# Side-chain requirements for an antibody Fv against HybG

A protein surface that mixes charged side chains, small nonpolar patches and exposed backbone poses a difficult chemical problem. A binder must cover the nonpolar groups while compensating the polar ones for the water they lose. The site considered here, on the hydrogenase-2 operon protein HybG, is such a surface: lysines and glutamates lie beside isoleucine, leucine and proline, mostly on strands and an adjoining loop.

The target sequence is: MCLAVPGKVIEINDTKASIEVGNVKREVYVQLVPEVKLGDYVLVHAGCAIEIVDEEEALKTLEILKEFAEDEIC

The starting antibody Fv is: VH: QVQLQESGPGLVKPSQTLSLTCSFSGFSLSTIGVAVGWIRQPSGKGLEWLAHIDYKDEKSYNPSLKSRLTISKDTSKNQVSLKITSVTAADTAVYFCAHLNYQKGNFDYWGQGTLVTVSS VL: DIQMTQSTSSLSASVGDRVTITCRASQSISKALNWYQQKPGKAVKLLIYYASLLGSGVPSRFSGSGSGTDYTLTISSLQQEDFATYFCQQTRSTPWTFGQGTKLEIK

Co-folded model of the target and the binder:
């Protein structure tokens, strides 16, 4: 099972965004979430943001993901 | 090229309704993530956000003024209107409309403003 | 409501100076903070958004920083055209509120 990783949107440029997961920045595509805003948390799967999620739920998910190996995280 | 232009009555008597129109070009309110907002500035004072309306016709109002404000749009005419009922001298200000980039959360293009004076 | 405070209402500096303008929010705004420049007779100009991102066409001498409740706008080398009033604005929650402004006067 591949776990979706939430990240905070810190920059938006057309169909791409930079997200921050912990202290690591990643570039993702955001065409599936066209209403995304700076500061939103998004779930990422296969290099794409797939859903905008509530901040509290995102932080809970990030705490849970600390218990998993990197190869179980998408 | 994004441009916005406010138009209004210049002078309004107390208790009347103030009507403002923002005419714009270079963008459309049918575009995802686009909104237009109204901000005012009394002479020599700070800026006060009044309202904005987005591409989905969703409206947000400053709660302190909400009972007196109505914002609307006409997407085909590239216009946004604001009405303020029951005006007083406290409503004397320069009124600005501005393009709101909803994704980035900022007013990136502003009109030059129009002065409205409430005086008997 | 989130109140935005710019503790300095007026500031004088010389061309070439490094100028810092501060803005404090009454509660955390999570970098949802913009800076605007206003000159008499001209349209208001966006300088900085999301605390530190540079607006389109804005000279690189402008920068922003901060987090939580405390934010700053810095002009690294003041130019003659930077004479203006500077406002911060939060967009964390409605009503979206502005600071009272800091008027920058060039000596």

All structures and effects described here come from structure prediction rather than measurement, and real binding may differ. Residues are numbered sequentially along each chain, without an antibody numbering scheme.

In the starting model, CDR-H3 lies against the target loop that runs from Pro34 to Leu38. Heavy-chain Gln103 hydrogen bonds to the backbone of this loop and rests on target Ile12, while heavy-chain Tyr102 and Lys104 meet target Lys37 and Leu38, respectively. Heavy-chain Ile32 contacts target Pro34, and heavy-chain Tyr55 and Lys56 engage target Glu35. Light-chain Tyr49 and Tyr50 also lie against target Leu38, and light-chain Arg92 forms a salt bridge with Glu55 on a target helix. Each variant is made from, and compared with, the working design, meaning the best design up to that point.

## CDR-H3 beside target Lys37

Substituting heavy-chain glycine 105 to glutamine raises predicted affinity. The glycine has no stable contact with the target, whereas the glutamine lies against target Lys37. The added contact probably accounts for the gain, since a glutamine can cover part of the lysine's hydrocarbon stem while its amide stays hydrated. Heavy-chain Gln103 gives up its hydrogen bond to the backbone of target Val36, apparently at an acceptable cost. This variant becomes the working design.

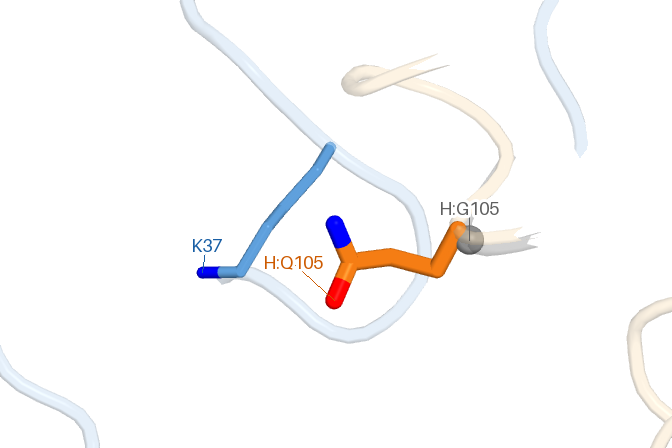
Heavy-chain glycine 105 to glutamine beside target Lys37, with the old side chain in gray, the new one in orange and the target in blue. Throughout, dashed lines are the polar contacts of just the one model drawn; the text counts only contacts that most of the models share.

## CDR-L2 between strand and loop

With light-chain tyrosine 50 to methionine, predicted affinity falls sharply. The tyrosine spans target Ile10, Leu38 and Gly39, but the variant cannot be placed reliably on the target, so its contacts are unknown. Methionine is nonpolar yet narrow and flexible, which suggests that this patch needs the breadth of a ring as well as hydrophobicity. Tyr50 is retained.

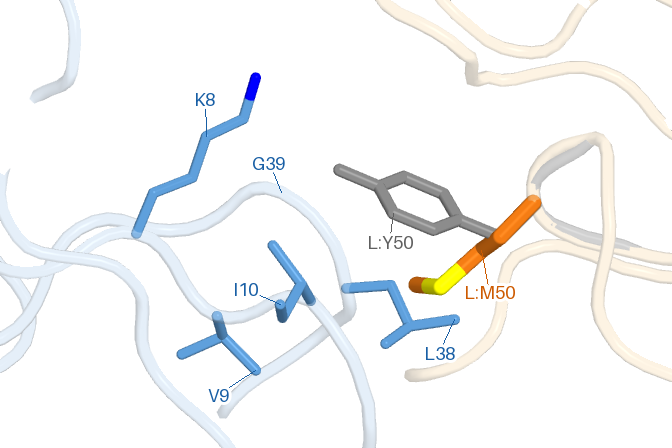
Light-chain tyrosine 50 to methionine, overlaid on the working design's pose near target Ile10, Leu38 and Gly39.

Changing light-chain tyrosine 50 to glutamate also brings a large fall in predicted affinity, and the substitution is set aside. Again the model settles on no dependable binding geometry. A carboxylate would be costly to bury against target Ile10 and Leu38, although the methionine result implies that losing the tyrosine is damaging even without a new charge.

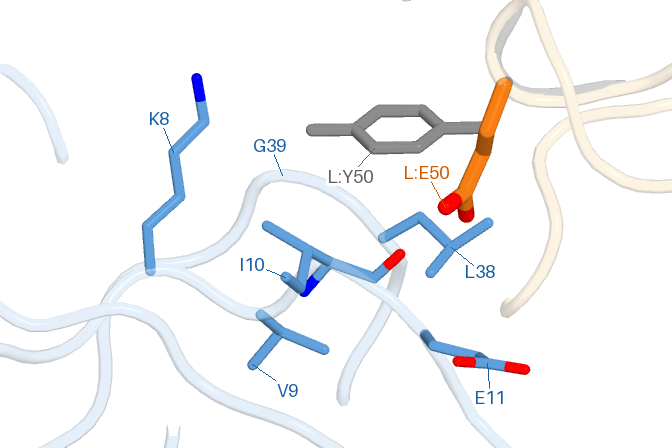
Light-chain tyrosine 50 to glutamate, superimposed on the working design's pose with target Ile10, Glu11, Leu38 and Gly39.

## Heavy-chain contacts along the target loop

Predicted affinity drops steeply on substitution of heavy-chain glutamine 103 to isoleucine. In the working design, this CDR-H3 glutamine rests on target Ile12, hydrogen bonds to the backbone of target Pro34, and pairs its own backbone with that of target Leu38. The variant's placement is uncertain. Isoleucine could in principle supply nonpolar contact, but it branches close to the main chain and has no amide to offer a backbone carbonyl. The glutamine stays.

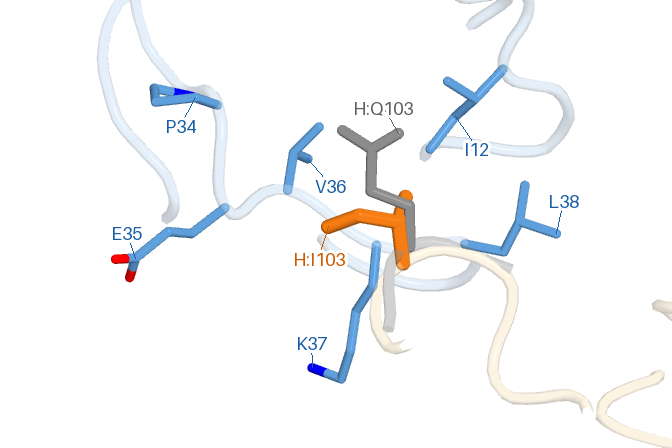
Heavy-chain glutamine 103 to isoleucine, overlaid on the working design's pose beside target Ile12 and Pro34 through Leu38.

In CDR-H2, heavy-chain lysine 56 to arginine leaves predicted affinity essentially unchanged. The lysine forms a salt bridge with target Glu35, which the arginine only grazes. That particular salt bridge therefore seems dispensable, at least while a flexible, positively charged side chain remains near the glutamate. The working design keeps its lysine.

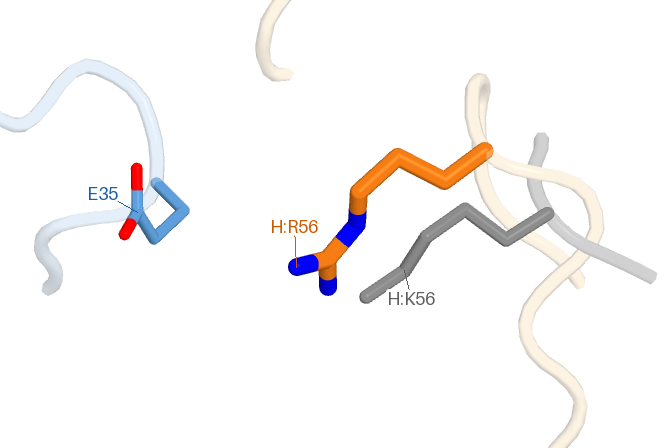
Heavy-chain lysine 56 to arginine, shown with target Glu35.

When the substitution is heavy-chain lysine 56 to tryptophan, predicted affinity falls a long way, and the variant is dropped. No trustworthy arrangement of the complex emerges. Because arginine loses the salt bridge to target Glu35 without evident penalty, that loss alone is an unlikely cause. The rigid bulk of the indole, the removal of positive charge, or both are more plausible.

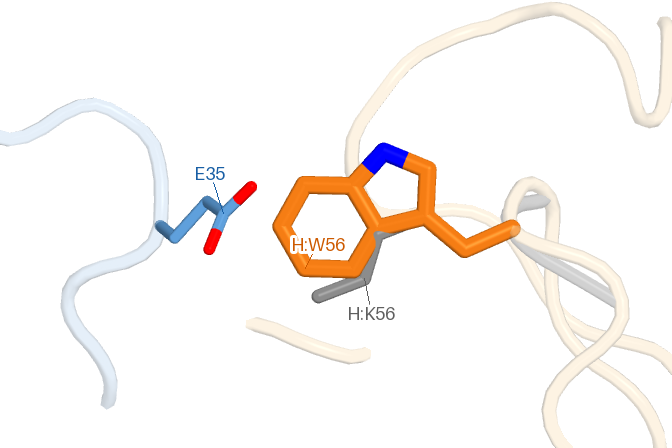
Heavy-chain lysine 56 to tryptophan, placed on the working design's pose next to target Glu35.

Heavy-chain lysine 104 to glutamine, in CDR-H3, lowers predicted affinity. The lysine lies against target Leu38, whereas the glutamine makes only glancing contact with Leu38 and Ile12. The lysine has no modelled salt bridge, so its value may lie in its long run of methylene groups, which suits a leucine neighbor. Heavy-chain Gln103 regains its hydrogen bond to the backbone of target Val36, but this does not offset the loss, and Lys104 is kept.

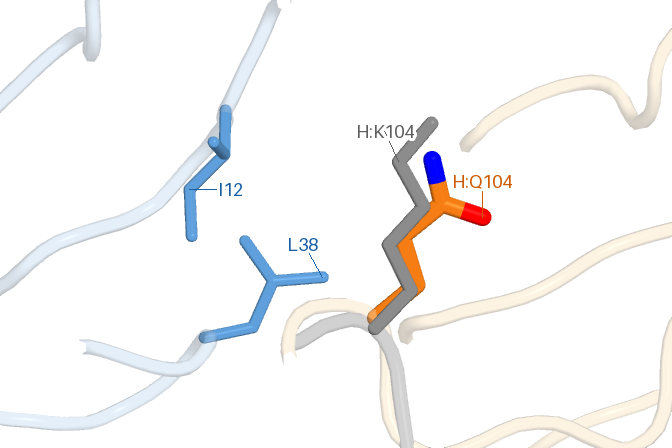
Heavy-chain lysine 104 to glutamine, shown with target Ile12 and Leu38.

## CDR-L2 and CDR-H3 at the target strand

For light-chain tyrosine 50 to arginine, the fall in predicted affinity is severe. The tyrosine's contacts with target Ile10, Leu38 and Gly39 give way to a complex too uncertain to interpret. Arginine has a flat guanidinium group, but that group is charged and strongly hydrated, and it appears unable to replace an aromatic ring on this patch. The working design is unchanged.

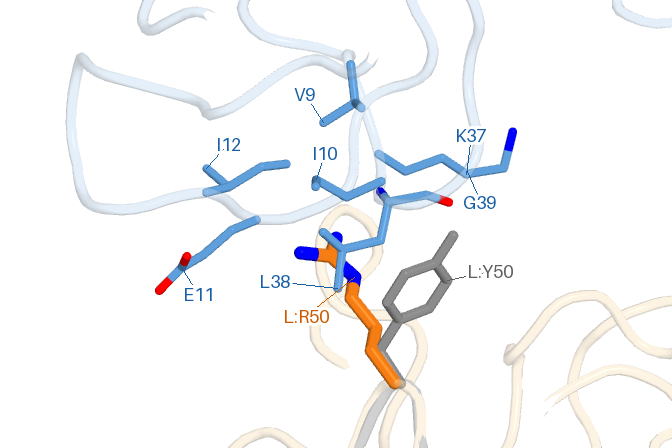
Light-chain tyrosine 50 to arginine, overlaid on the working design's pose near target Ile10, Leu38 and Gly39.

Substituting heavy-chain glutamine 103 to tryptophan greatly reduces predicted affinity and is not carried forward. The variant has no well-defined position on the target. Tryptophan can donate a hydrogen bond, but its donor is fixed in a large ring system that probably cannot fit where the slender glutamine reaches between target Ile12 and the Pro34 backbone.

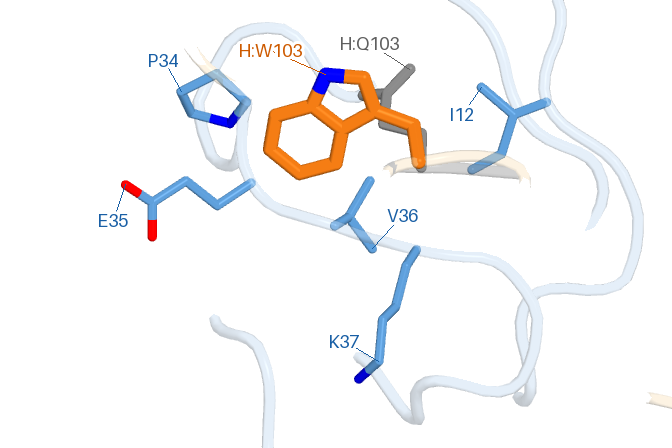
Heavy-chain glutamine 103 to tryptophan, superimposed on the working design's pose with target Ile12 and Pro34 through Lys37.

Predicted affinity falls with light-chain leucine 53 to lysine. In the working design this CDR-L2 leucine rests against target Glu11. The lysine preserves that contact and adds a hydrogen bond to the backbone of target Ile10, but it forms no salt bridge with the glutamate, and light-chain Tyr50 loses contact with target Gly39. The new bond may be worth less than the cost of desolvating the lysine and disturbing the tyrosine. Leu53 remains.

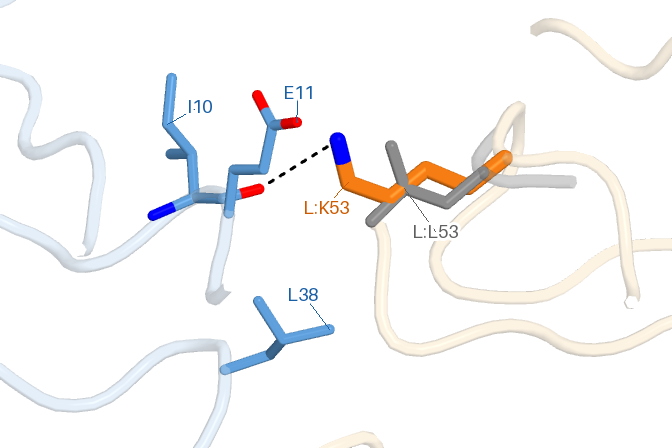
Light-chain leucine 53 to lysine, shown with target Ile10, Glu11 and Leu38.

## CDR-H3 and the light-chain framework around the loop

With heavy-chain tyrosine 102 to glutamine, predicted affinity rises. The tyrosine lies against target Glu35 and Lys37 in the working design, while the glutamine merely brushes Lys37. The contacts thus do not explain the gain. One possibility is that a smaller polar side chain leaves these charged groups better hydrated. The substitution joins heavy-chain Gln105 in the working design.

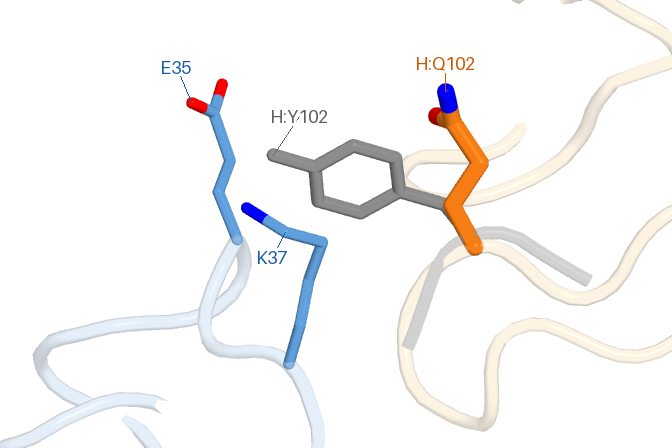
Heavy-chain tyrosine 102 to glutamine, shown with target Glu35 and Lys37.

Light-chain tyrosine 49 to asparagine, at the framework position just before CDR-L2, causes predicted affinity to fall. The tyrosine sits against target Leu38, which the shorter asparagine scarcely reaches. As at heavy-chain position 104, a loss accompanies reduced contact with this leucine, suggesting that it is best covered from several sides. Tyr49 is retained.

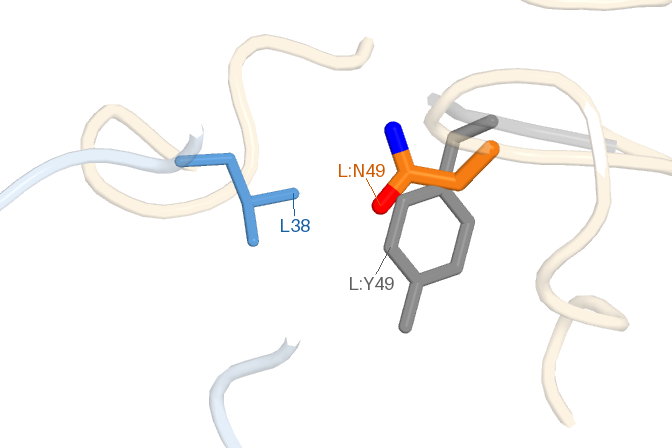
Light-chain tyrosine 49 to asparagine, shown with target Leu38.

Changing heavy-chain glutamine 103 to phenylalanine sends predicted affinity down sharply, and the variant is set aside. Its binding mode is unresolved. A phenyl ring might suit target Ile12, but it adds bulk and cannot reproduce the glutamine's hydrogen bond to the backbone of target Pro34.

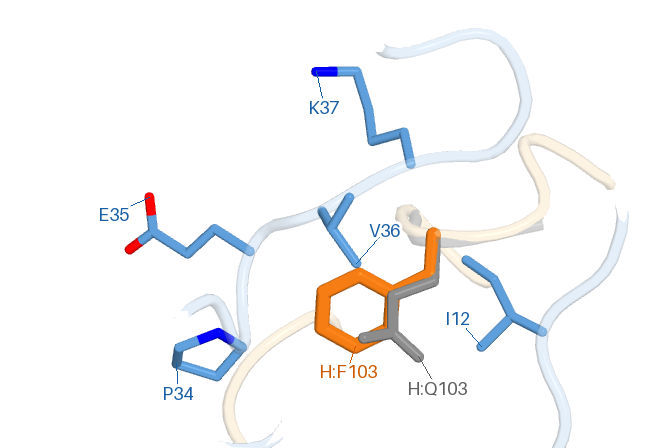
Heavy-chain glutamine 103 to phenylalanine, overlaid on the working design's pose beside target Ile12 and Pro34 through Lys37.

Heavy-chain glutamine 103 to aspartate likewise produces a steep fall in predicted affinity, with no reliable model of the new contacts. Aspartate is shorter than glutamine, and its carboxylate cannot donate a hydrogen bond to the carbonyl of target Pro34. Taken with isoleucine, tryptophan and phenylalanine, it suggests that the position needs reach, a slim shape and a hydrogen bond donor together. Gln103 stays in place.

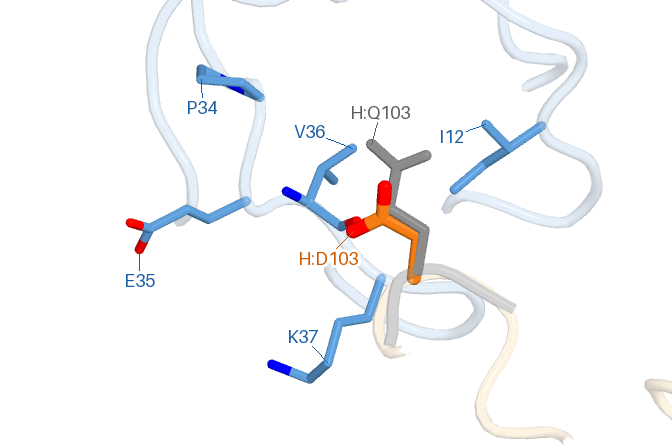
Heavy-chain glutamine 103 to aspartate, placed on the working design's pose with target Ile12 and Pro34 through Lys37.

## CDR-L1 near target Lys8 and Glu55

Predicted affinity rises on substitution of light-chain serine 30 to aspartate. The serine makes only marginal contact with target Lys8, whereas the aspartate forms a salt bridge with it. The new carboxylate also lies near the like charge of target Glu55, but the attraction appears to outweigh the repulsion, perhaps because Glu55 is already paired with light-chain Arg92. The working design takes up this substitution.

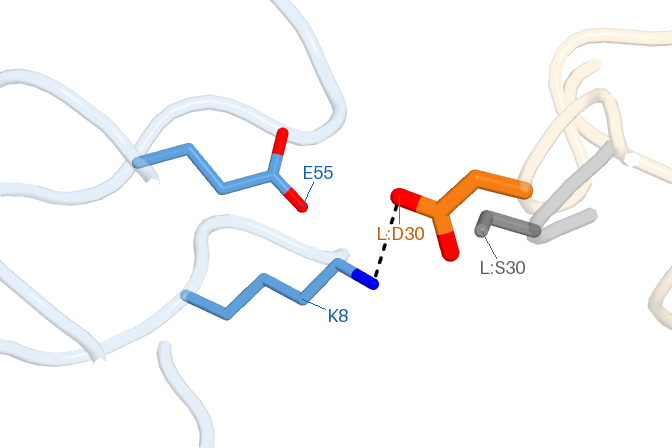
Light-chain serine 30 to aspartate, shown with target Lys8 and Glu55.

## The interface as a whole

The best design of the series combines heavy-chain glycine 105 to glutamine, heavy-chain tyrosine 102 to glutamine and light-chain serine 30 to aspartate. Its predicted affinity is far above that of the starting Fv, although its interface is modelled with only moderate confidence.

Its sequence is: VH: QVQLQESGPGLVKPSQTLSLTCSFSGFSLSTIGVAVGWIRQPSGKGLEWLAHIDYKDEKSYNPSLKSRLTISKDTSKNQVSLKITSVTAADTAVYFCAHLNQQKQNFDYWGQGTLVTVSS VL: DIQMTQSTSSLSASVGDRVTITCRASQSIDKALNWYQQKPGKAVKLLIYYASLLGSGVPSRFSGSGSGTDYTLTISSLQQEDFATYFCQQTRSTPWTFGQGTKLEIK

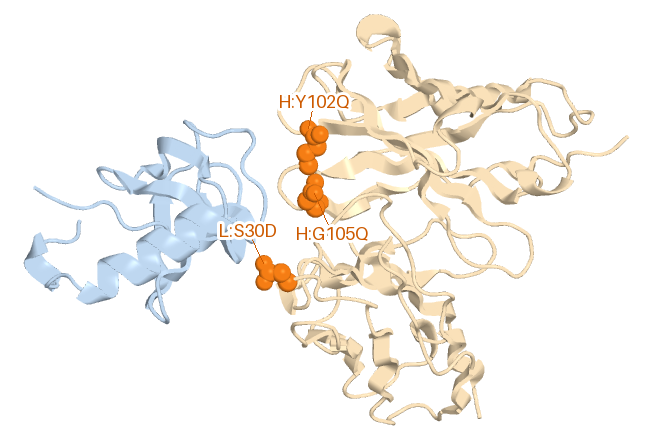
The whole final complex, with HybG in pale blue, the Fv in pale orange and the side chains that differ from the start as orange spheres.

The predictions favor an interface built on heavy-chain Gln103 and light-chain Tyr50, where every replacement tested is heavily penalized. The first supplies a slim, neutral amide that reaches the backbone of the target loop, and the second an aromatic ring across target Ile10, Leu38 and Gly39. Supporting positions do best with ample nonpolar surface: light-chain Tyr49 and heavy-chain Lys104 against target Leu38, and light-chain Leu53 against target Glu11. Near target Lys37, glutamine is preferred to glycine at heavy-chain position 105 and to tyrosine at position 102.

Around this center, the predictions favor complementary charge, with light-chain Asp30 facing target Lys8 and either lysine or arginine at heavy-chain position 56 near target Glu35. Light-chain Arg92 pairs with target Glu55 in both the starting and final models, although no variant tests its contribution. The changes to avoid, on this computed evidence, are replacing either central residue, shortening the side chains that cover target Leu38, placing a bulky aromatic at heavy-chain position 56, and gaining a hydrogen bond at the expense of existing packing.